The target is a transcriptional regulator of the AsnC family from the Terrabacteria group.

Target sequence: MHELDEMDWKILEHLQLNARISYRELGDLVRLSPPAVAERIRKMEDAGVIRHYRASVDTKKVGYDVQCFIRLTVHGGRYASAIAAAQEQPEVLECHRITGDACLLLKVVASSMEHLERVIDALLPFGQIVTSLVLSTPIPERPIPPIVVNK

Starting binder sequence: DRLRELAGVPQYPARAEGDIDPYISRVEENPGDTVTAKFVFEARADGKSLRSERAYELPADAPDPEALEESIAEGFFRYMSRRFEELLAQ

Folding the sequences together gives this model.
Amino acid sequence: MHELDEMDWKILEHLQLNARISYRELGDLVRLSPPAVAERIRKMEDAGVIRHYRASVDTKKVGYDVQCFIRLTVHGGRYASAIAAAQEQPEVLECHRITGDACLLLKVVASSMEHLERVIDALLPFGQIVTSLVLSTPIPERPIPPIVVNK
Amino acid sequence: DRLRELAGVPQYPARAEGDIDPYISRVEENPGDTVTAKFVFEARADGKSLRSERAYELPADAPDPEALEESIAEGFFRYMSRRFEELLAQ
Repeated sequence: MHELDEMDWKILEHLQLNARISYRELGDLVRLSPPAVAERIRKMEDAGVIRHYRASVDTKKVGYDVQCFIRLTVHGGRYASAIAAAQEQPEVLECHRITGDACLLLKVVASSMEHLERVIDALLPFGQIVTSLVLSTPIPERPIPPIVVNK
Repeated sequence: DRLRELAGVPQYPARAEGDIDPYISRVEENPGDTVTAKFVFEARADGKSLRSERAYELPADAPDPEALEESIAEGFFRYMSRRFEELLAQ
């Protein structure tokens, strides 16, 4: 693991809140010159600490009124084919293999319940499906905090 | 038409030739701490049949469980009804 100092964590905090911040503005906030900020960011990018710069989209405001998690219990342990099928569905935003009995956990969005049923239908050949609808998201995605070494 | 007289669910097949069995929505509650609802669509007509099931895990303490179940049922049965109409048109 790459060692991140206190300044690297401050840079990451600000970038996670506003990835469009200029190096000049970020330097003012963390008390570094713009070249020094740029070098630290480049190192974190090269190391894979910073993976991507992306817009955060509110799915409901763009017409995805339904969000759910699907537990897919894969037939005969055939994970590769089930994962490939999930990859073919753009509505599947995340696919995780989790502990327990042969399970994939999928994060899915859809524009309607009928749309969701189409996505489920495409996955049914690969295993048993149990769907949990998201009723609300009281805590949305948050910045990754610095690691704390005690309780 | 027999479907129109029996239908209590929106978007049930609007047109059918022959006999179509009305579908039955089933909700099964697991003993203990979890609630899993099972929805079943089953239709037959013109020598063709279609049956499908869905399982949804519902919170035991949902604010309006009947509205949630109705929303799921409407989406599932509407989708499956369209699938069955497409099957009949083949």

All structures and effects on binding described here were computed, not measured.

The first step combined E53R, in the binder's fourth strand, with S71E, in its second helix. Glu53 had only grazed the target's Leu124, and Ser71 its Met113. Predicted affinity was essentially unchanged, so the starting binder remained the working design. Arg53 stayed marginal, while the longer Glu71 settled against Met113 without evident benefit.

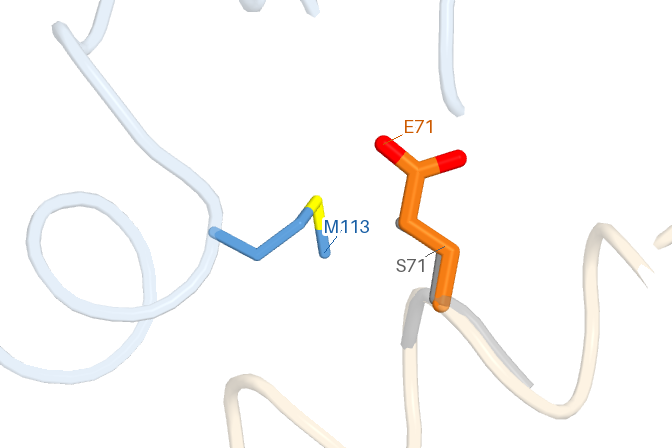
S71E beside the target's Met113, with the old side chain in gray, the new one in orange and the target in blue. Dashes in these pictures mark polar contacts in a single prediction; the description keeps to bonds found in a majority of the models.

Next came Y56N and Y79R. The binder's Tyr56, on the fourth strand, had rested on the target's Met113, Thr131 and Leu133 and hydrogen-bonded to Glu117. Tyr79, on the second helix, had lain against the target's Glu117, Arg118 and Asp121, hydrogen-bonding to the last. The modelled interaction became far weaker, and the pair was dropped. The variant could not be placed reliably on the target. Tyrosine combines a broad ring with a hydroxyl, which neither replacement reproduces, but the loss could not be assigned to either mutation alone.

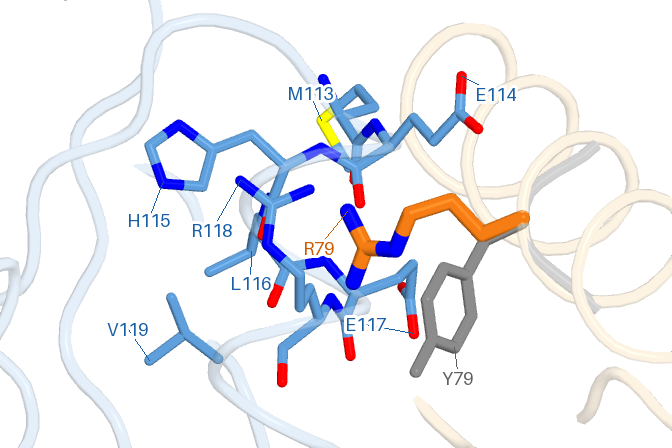
Y79R laid onto the earlier design's pose, beside target residues Met113 to Val119.

E57T and R83V altered the same strand and helix. The binder's Glu57 had formed a salt bridge with the target's Arg71 and a backbone hydrogen bond with Thr131, while Arg83 had paired with the target's Asp121. The variant was a poorer predicted binder and was set aside. Thr57 kept the backbone bond and added a hydrogen bond to the target's Ser132, but Val83 made no lasting contact. The new bond probably could not make up for the lost charge pairing.

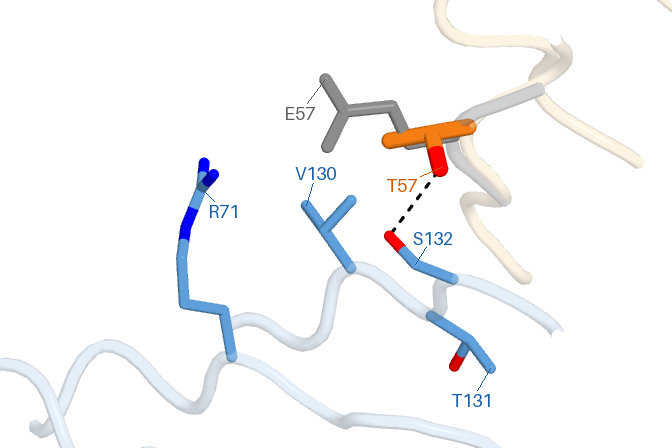
E57T with the target's Arg71, Val130, Thr131 and Ser132.

The following step paired R54N with E57T, again replacing the partner of the target's Arg71. Arg54, on the binder's fourth strand, had lain across the target's Glu117 and Ile120 and formed salt bridges with Glu117 and Asp121. Predicted affinity decreased sharply, and the working design stood. No dependable binding pose emerged. E57T had been present in the milder loss just before, so suspicion fell on the short, neutral Asn54, which could not replace arginine's reach or charge.

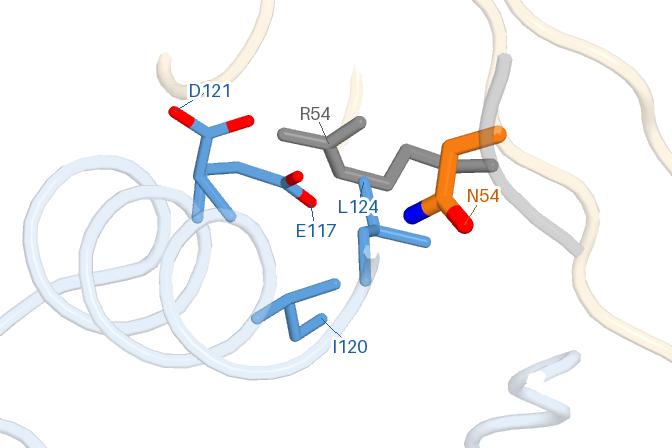
R54N laid onto the earlier design's pose, near the target's Glu117, Ile120, Asp121 and Leu124.

Y56T was then combined with G75N. The binder's Tyr56 had covered the target's Met113, Thr131 and Leu133 and bonded to Glu117, whereas Gly75, in the second helix, had only skimmed Met113, Glu114 and Glu117. The pair was predicted to be highly damaging and was discarded. The position of the bound variant was uncertain. Threonine, like asparagine earlier, was probably too small to stand in for the ring, although a side chain at position 75 may also have crowded the interface.

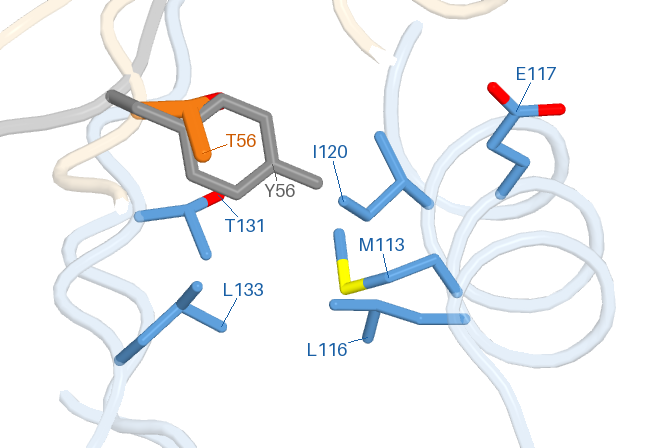
Y56T among the target's Met113, Leu116, Glu117, Ile120, Thr131 and Leu133.

Q11N and E53A followed. Gln11, in a binder loop, had no consistent contact with the target, and Glu53 had just brushed the target's Leu124. Both were predicted to be tolerated, but without a gain they were not retained. Neither new residue engaged the target. With glutamate, arginine and alanine giving similar results, position 53 appeared to contribute little.

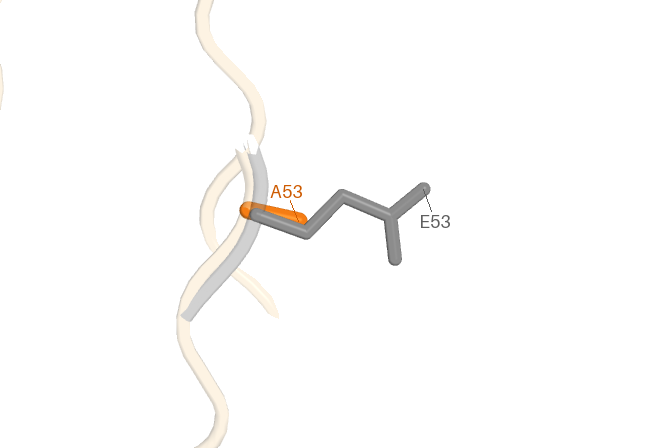
E53A, with no target residue close enough to be drawn.

The next step introduced P22A, A37I and R78E. Pro22 and Ala37, in the binder's second and third strands, had no steady hold on the target, while Arg78, in the second helix, had formed a salt bridge with the target's Glu114. The modelled interaction was about as strong as before, and the working design was unchanged. Ala22 and Ile37 stayed out of contact, and Glu78 rested against Glu114 despite their like charges. The original salt bridge thus seemed dispensable, perhaps because the binder's Arg82 also paired with Glu114.

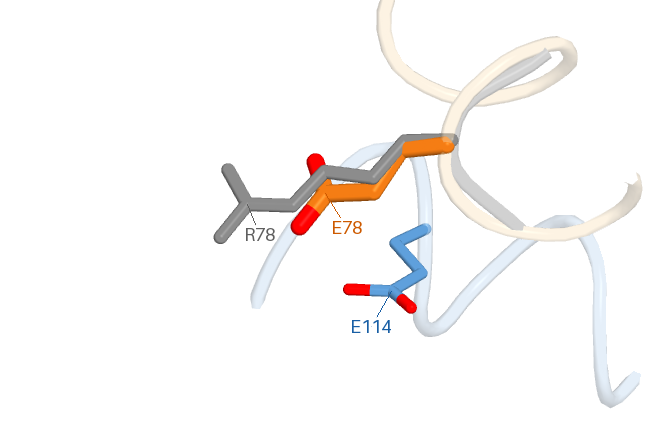
R78E beside the target's Glu114.

S52M and A55V both fell in the binder's fourth strand. Ser52 had lightly touched the target's Leu124, while Ala55 had sat against Val130 and shared a backbone hydrogen bond with Thr131. Predicted affinity decreased, and neither mutation was kept. Met52 only grazed the target's Asp121 and Leu124, and Val55 preserved alanine's contacts. The contacts did not explain the decline, though extra bulk may have fitted poorly where the binder's strand met the target's.

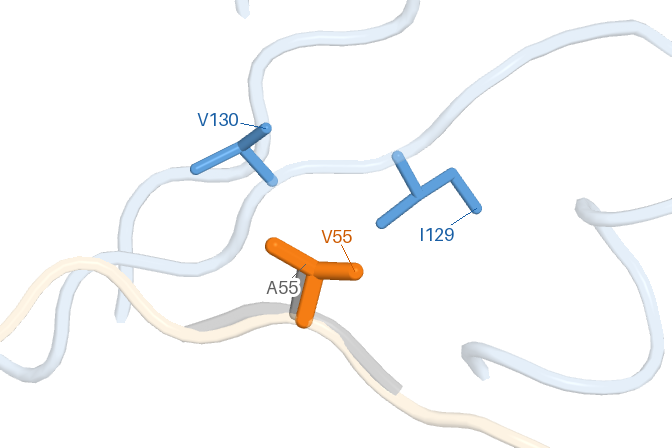
A55V next to the target's Ile129 and Val130.

R54L, L68K and R82L were tried together. The binder's Arg54 had bridged the target's Glu117 and Asp121. In the binder's second helix, Leu68 had leaned on the target's Leu135, and Arg82 had paired with Glu114. This combination was expected to hurt binding severely and was rejected. It yielded no trustworthy pose. The leucines removed positive charges facing the acidic target helix, and the lysine put a charge at a hydrophobic contact, so any of the three could have contributed.

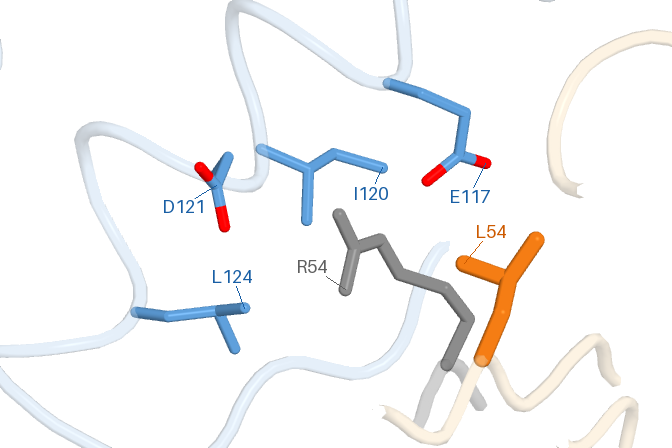
R54L laid onto the earlier design's pose, near the target's Glu117, Ile120, Asp121 and Leu124.

E69M and F76L both changed the binder's second helix. Glu69 had made no regular target contact, and Phe76 had pressed against the target's Glu117. Predicted affinity increased, and this variant became the working design. Met69 stayed clear of the target, Leu76 still met Glu117, and the binder's Leu68 lost touch with the target's Leu135. No added contact at either site accounted for the gain. The smaller leucine may have let the helix settle better, but its effect was not separated from that of E69M.

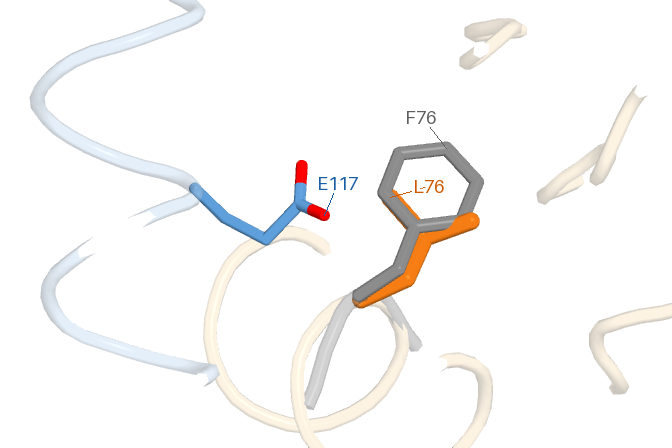
F76L against the target's Glu117.

On this background came D46E, M69L and R78E. The binder's Asp46, in a loop, and Met69 had no stable target contacts, and Arg78 now simply rested on the target's Glu114. Predicted affinity held roughly level, so none was adopted. Glu46 and Leu69 remained out of contact, and Glu78 again lay against the like-charged Glu114. A hydrogen bond that the working design made between its Glu57 and the target's Ser132 disappeared. Position 69 evidently did not need methionine specifically.

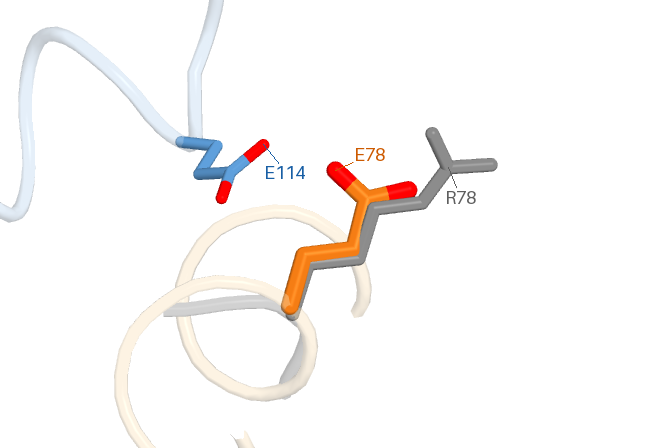
R78E and the neighboring target residue Glu114.

R78I and R83D replaced helix arginines of the binder that had, respectively, touched the target's Glu114 and formed a salt bridge with Asp121. The modelled interaction got weaker, leaving the working design in place. Ile78 still reached Glu114, but Asp83 had no steady partner. Since position 78 had accepted even a charge reversal, the lost bridge to Asp121 was the likelier cause, in keeping with the earlier decline involving R83V.

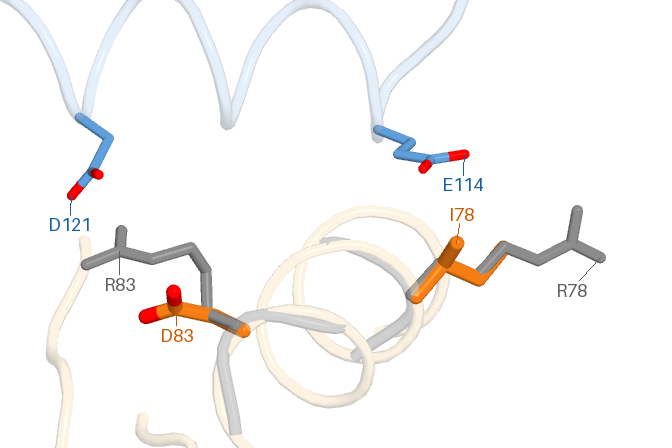
R78I and R83D with the target's Glu114 and Asp121.

S71Y, Y79L and R82I then altered the same helix. Ser71 had been at the fringe of the target's Met113, Tyr79 had spanned Glu117, Arg118 and Asp121, and Arg82 had paired with Glu114. The result was a much poorer predicted binder and was not pursued. Tyr71 lay against Met113, but Leu79 kept only the contacts with Glu117 and Arg118, losing the hydrogen bond to Asp121, and Ile82 hardly reached Glu114. Hydrophobic side chains apparently could not replace polar bonds to this charged surface, though the bulky Tyr71 may have shared the blame.

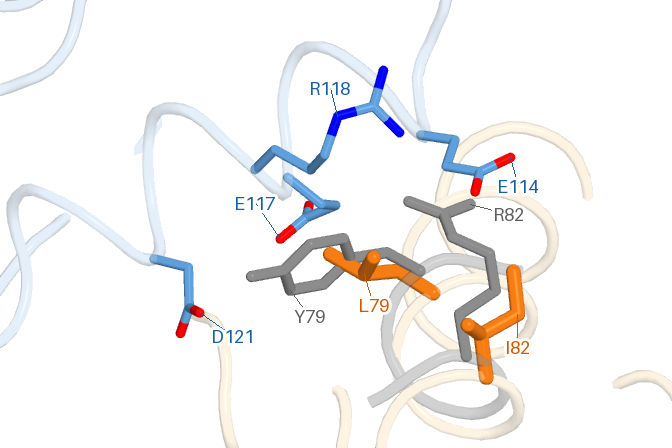
Y79L and R82I facing the target's Glu114, Glu117, Arg118 and Asp121.

Another step brought together P22V, K38Y and R78E. The binder's Pro22 and Lys38, in its second and third strands, had no persistent target contacts, while Arg78 had rested on the target's Glu114. The set was predicted to be advantageous and was carried into the working design. Val22 and Tyr38 did not engage the target, and Glu78 sat against Glu114 as in earlier variants. Because those variants had shown no gain, the benefit may have come indirectly from the strand mutations, as valine and tyrosine both suit β-strands. The contacts themselves offered no explanation.

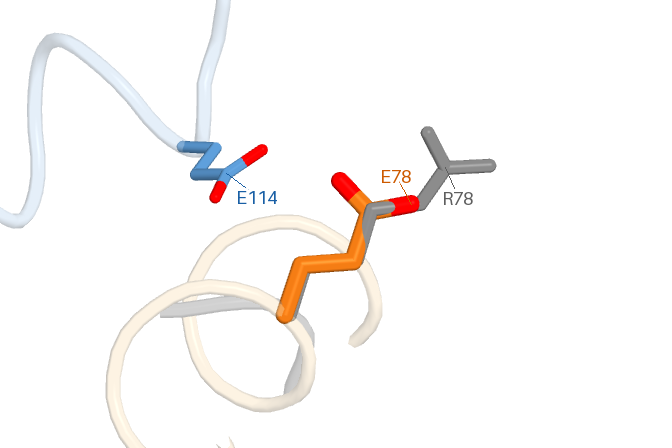
R78E alongside the target's Glu114.

R54E and Y79T came next. The binder's Arg54 had formed salt bridges with the target's Glu117 and Asp121, and Tyr79 had lain over the same residues and Arg118. Predicted affinity fell steeply, and the pair was discarded. No convincing bound arrangement was found. Glu54 would probably be repelled by the acidic patch, and Thr79 would be too short to cover it as tyrosine had.

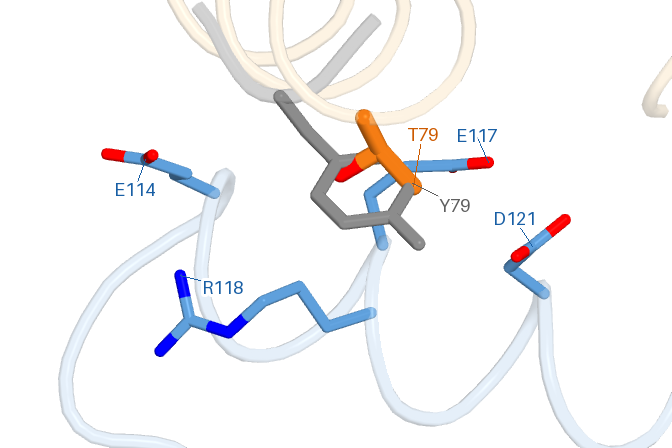
Y79T near the target's Glu114, Glu117, Arg118 and Asp121.

G75I was paired with E78Q in the binder's second helix. Gly75 had made glancing contact with the target's Met113, Glu114 and Glu117, and Glu78 had lain against Glu114. The modelled interaction weakened greatly, so the working design was kept. Ile75 pressed on Met113, and Gln78 lost steady contact. The binder's Glu57 gained contact with the target's Ser132, but Ile72 came away from the target's Leu133 and Leu76 from Glu117. This suggested that isoleucine wedged the helix off the target, consistent with the earlier loss involving G75N, although neither was tested alone.

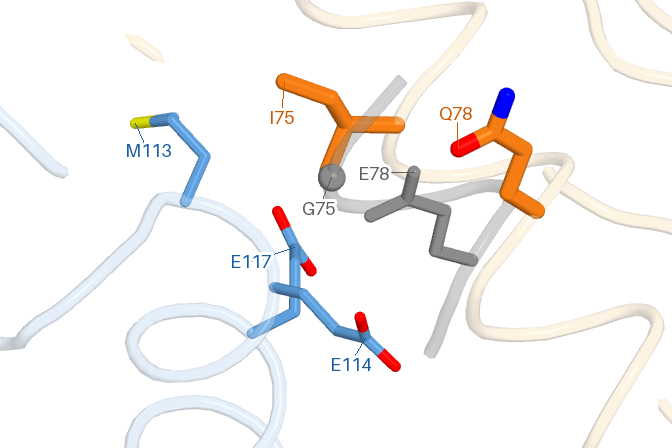
G75I and E78Q with the target's Met113, Glu114 and Glu117.

The best design overall carried P22V, K38Y, E69M, F76L and R78E. It was a far better predicted binder than the start, with a confidently modelled interface.

Final binder sequence: DRLRELAGVPQYPARAEGDIDVYISRVEENPGDTVTAYFVFEARADGKSLRSERAYELPADAPDPEALMESIAEGLFEYMSRRFEELLAQ

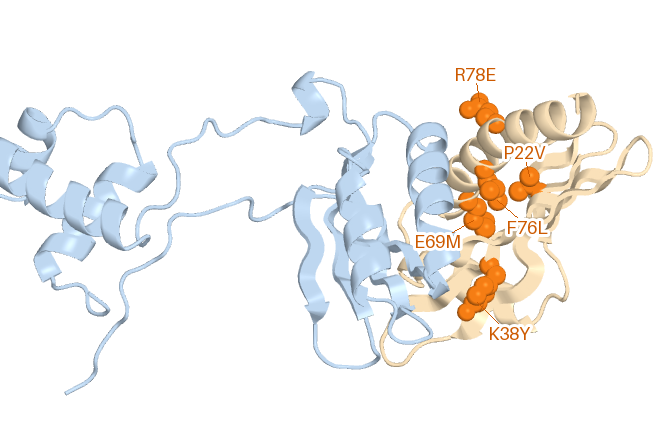
The final complex, with the target in pale blue, the binder in pale orange and side chains that differ from the start as orange spheres.

For this target, the predictions favored a binder that laid a strand along the target's Val130 to Leu133 and a helix against Met113 to Asp121. On the binder's strand, Ala55 and Glu57 made backbone hydrogen bonds to the target's Thr131, and Pro59 met Leu135. The binder's aromatic Tyr56 and aliphatic Ile72 covered the target's hydrophobic Met113 and Leu133. The target's acidic Glu114, Glu117 and Asp121 were best served by long, positive side chains at binder positions 54, 82 and 83, with hydrogen-bonding tyrosines at 56 and 79.

The predictions also favored glycine at binder position 75, small residues at 52 and 55, and, within combined mutations, leucine at 76, valine at 22 and tyrosine at 38. Positions 53, 69 and 78 were permissive. The changes to avoid were removing those arginines or the tyrosines at 56 and 79, and adding bulk where the binder lay close to the target. Since every step combined mutations, these preferences remained inferences, firmest at positions 54, 56 and 79, where each replacement accompanied a large predicted loss.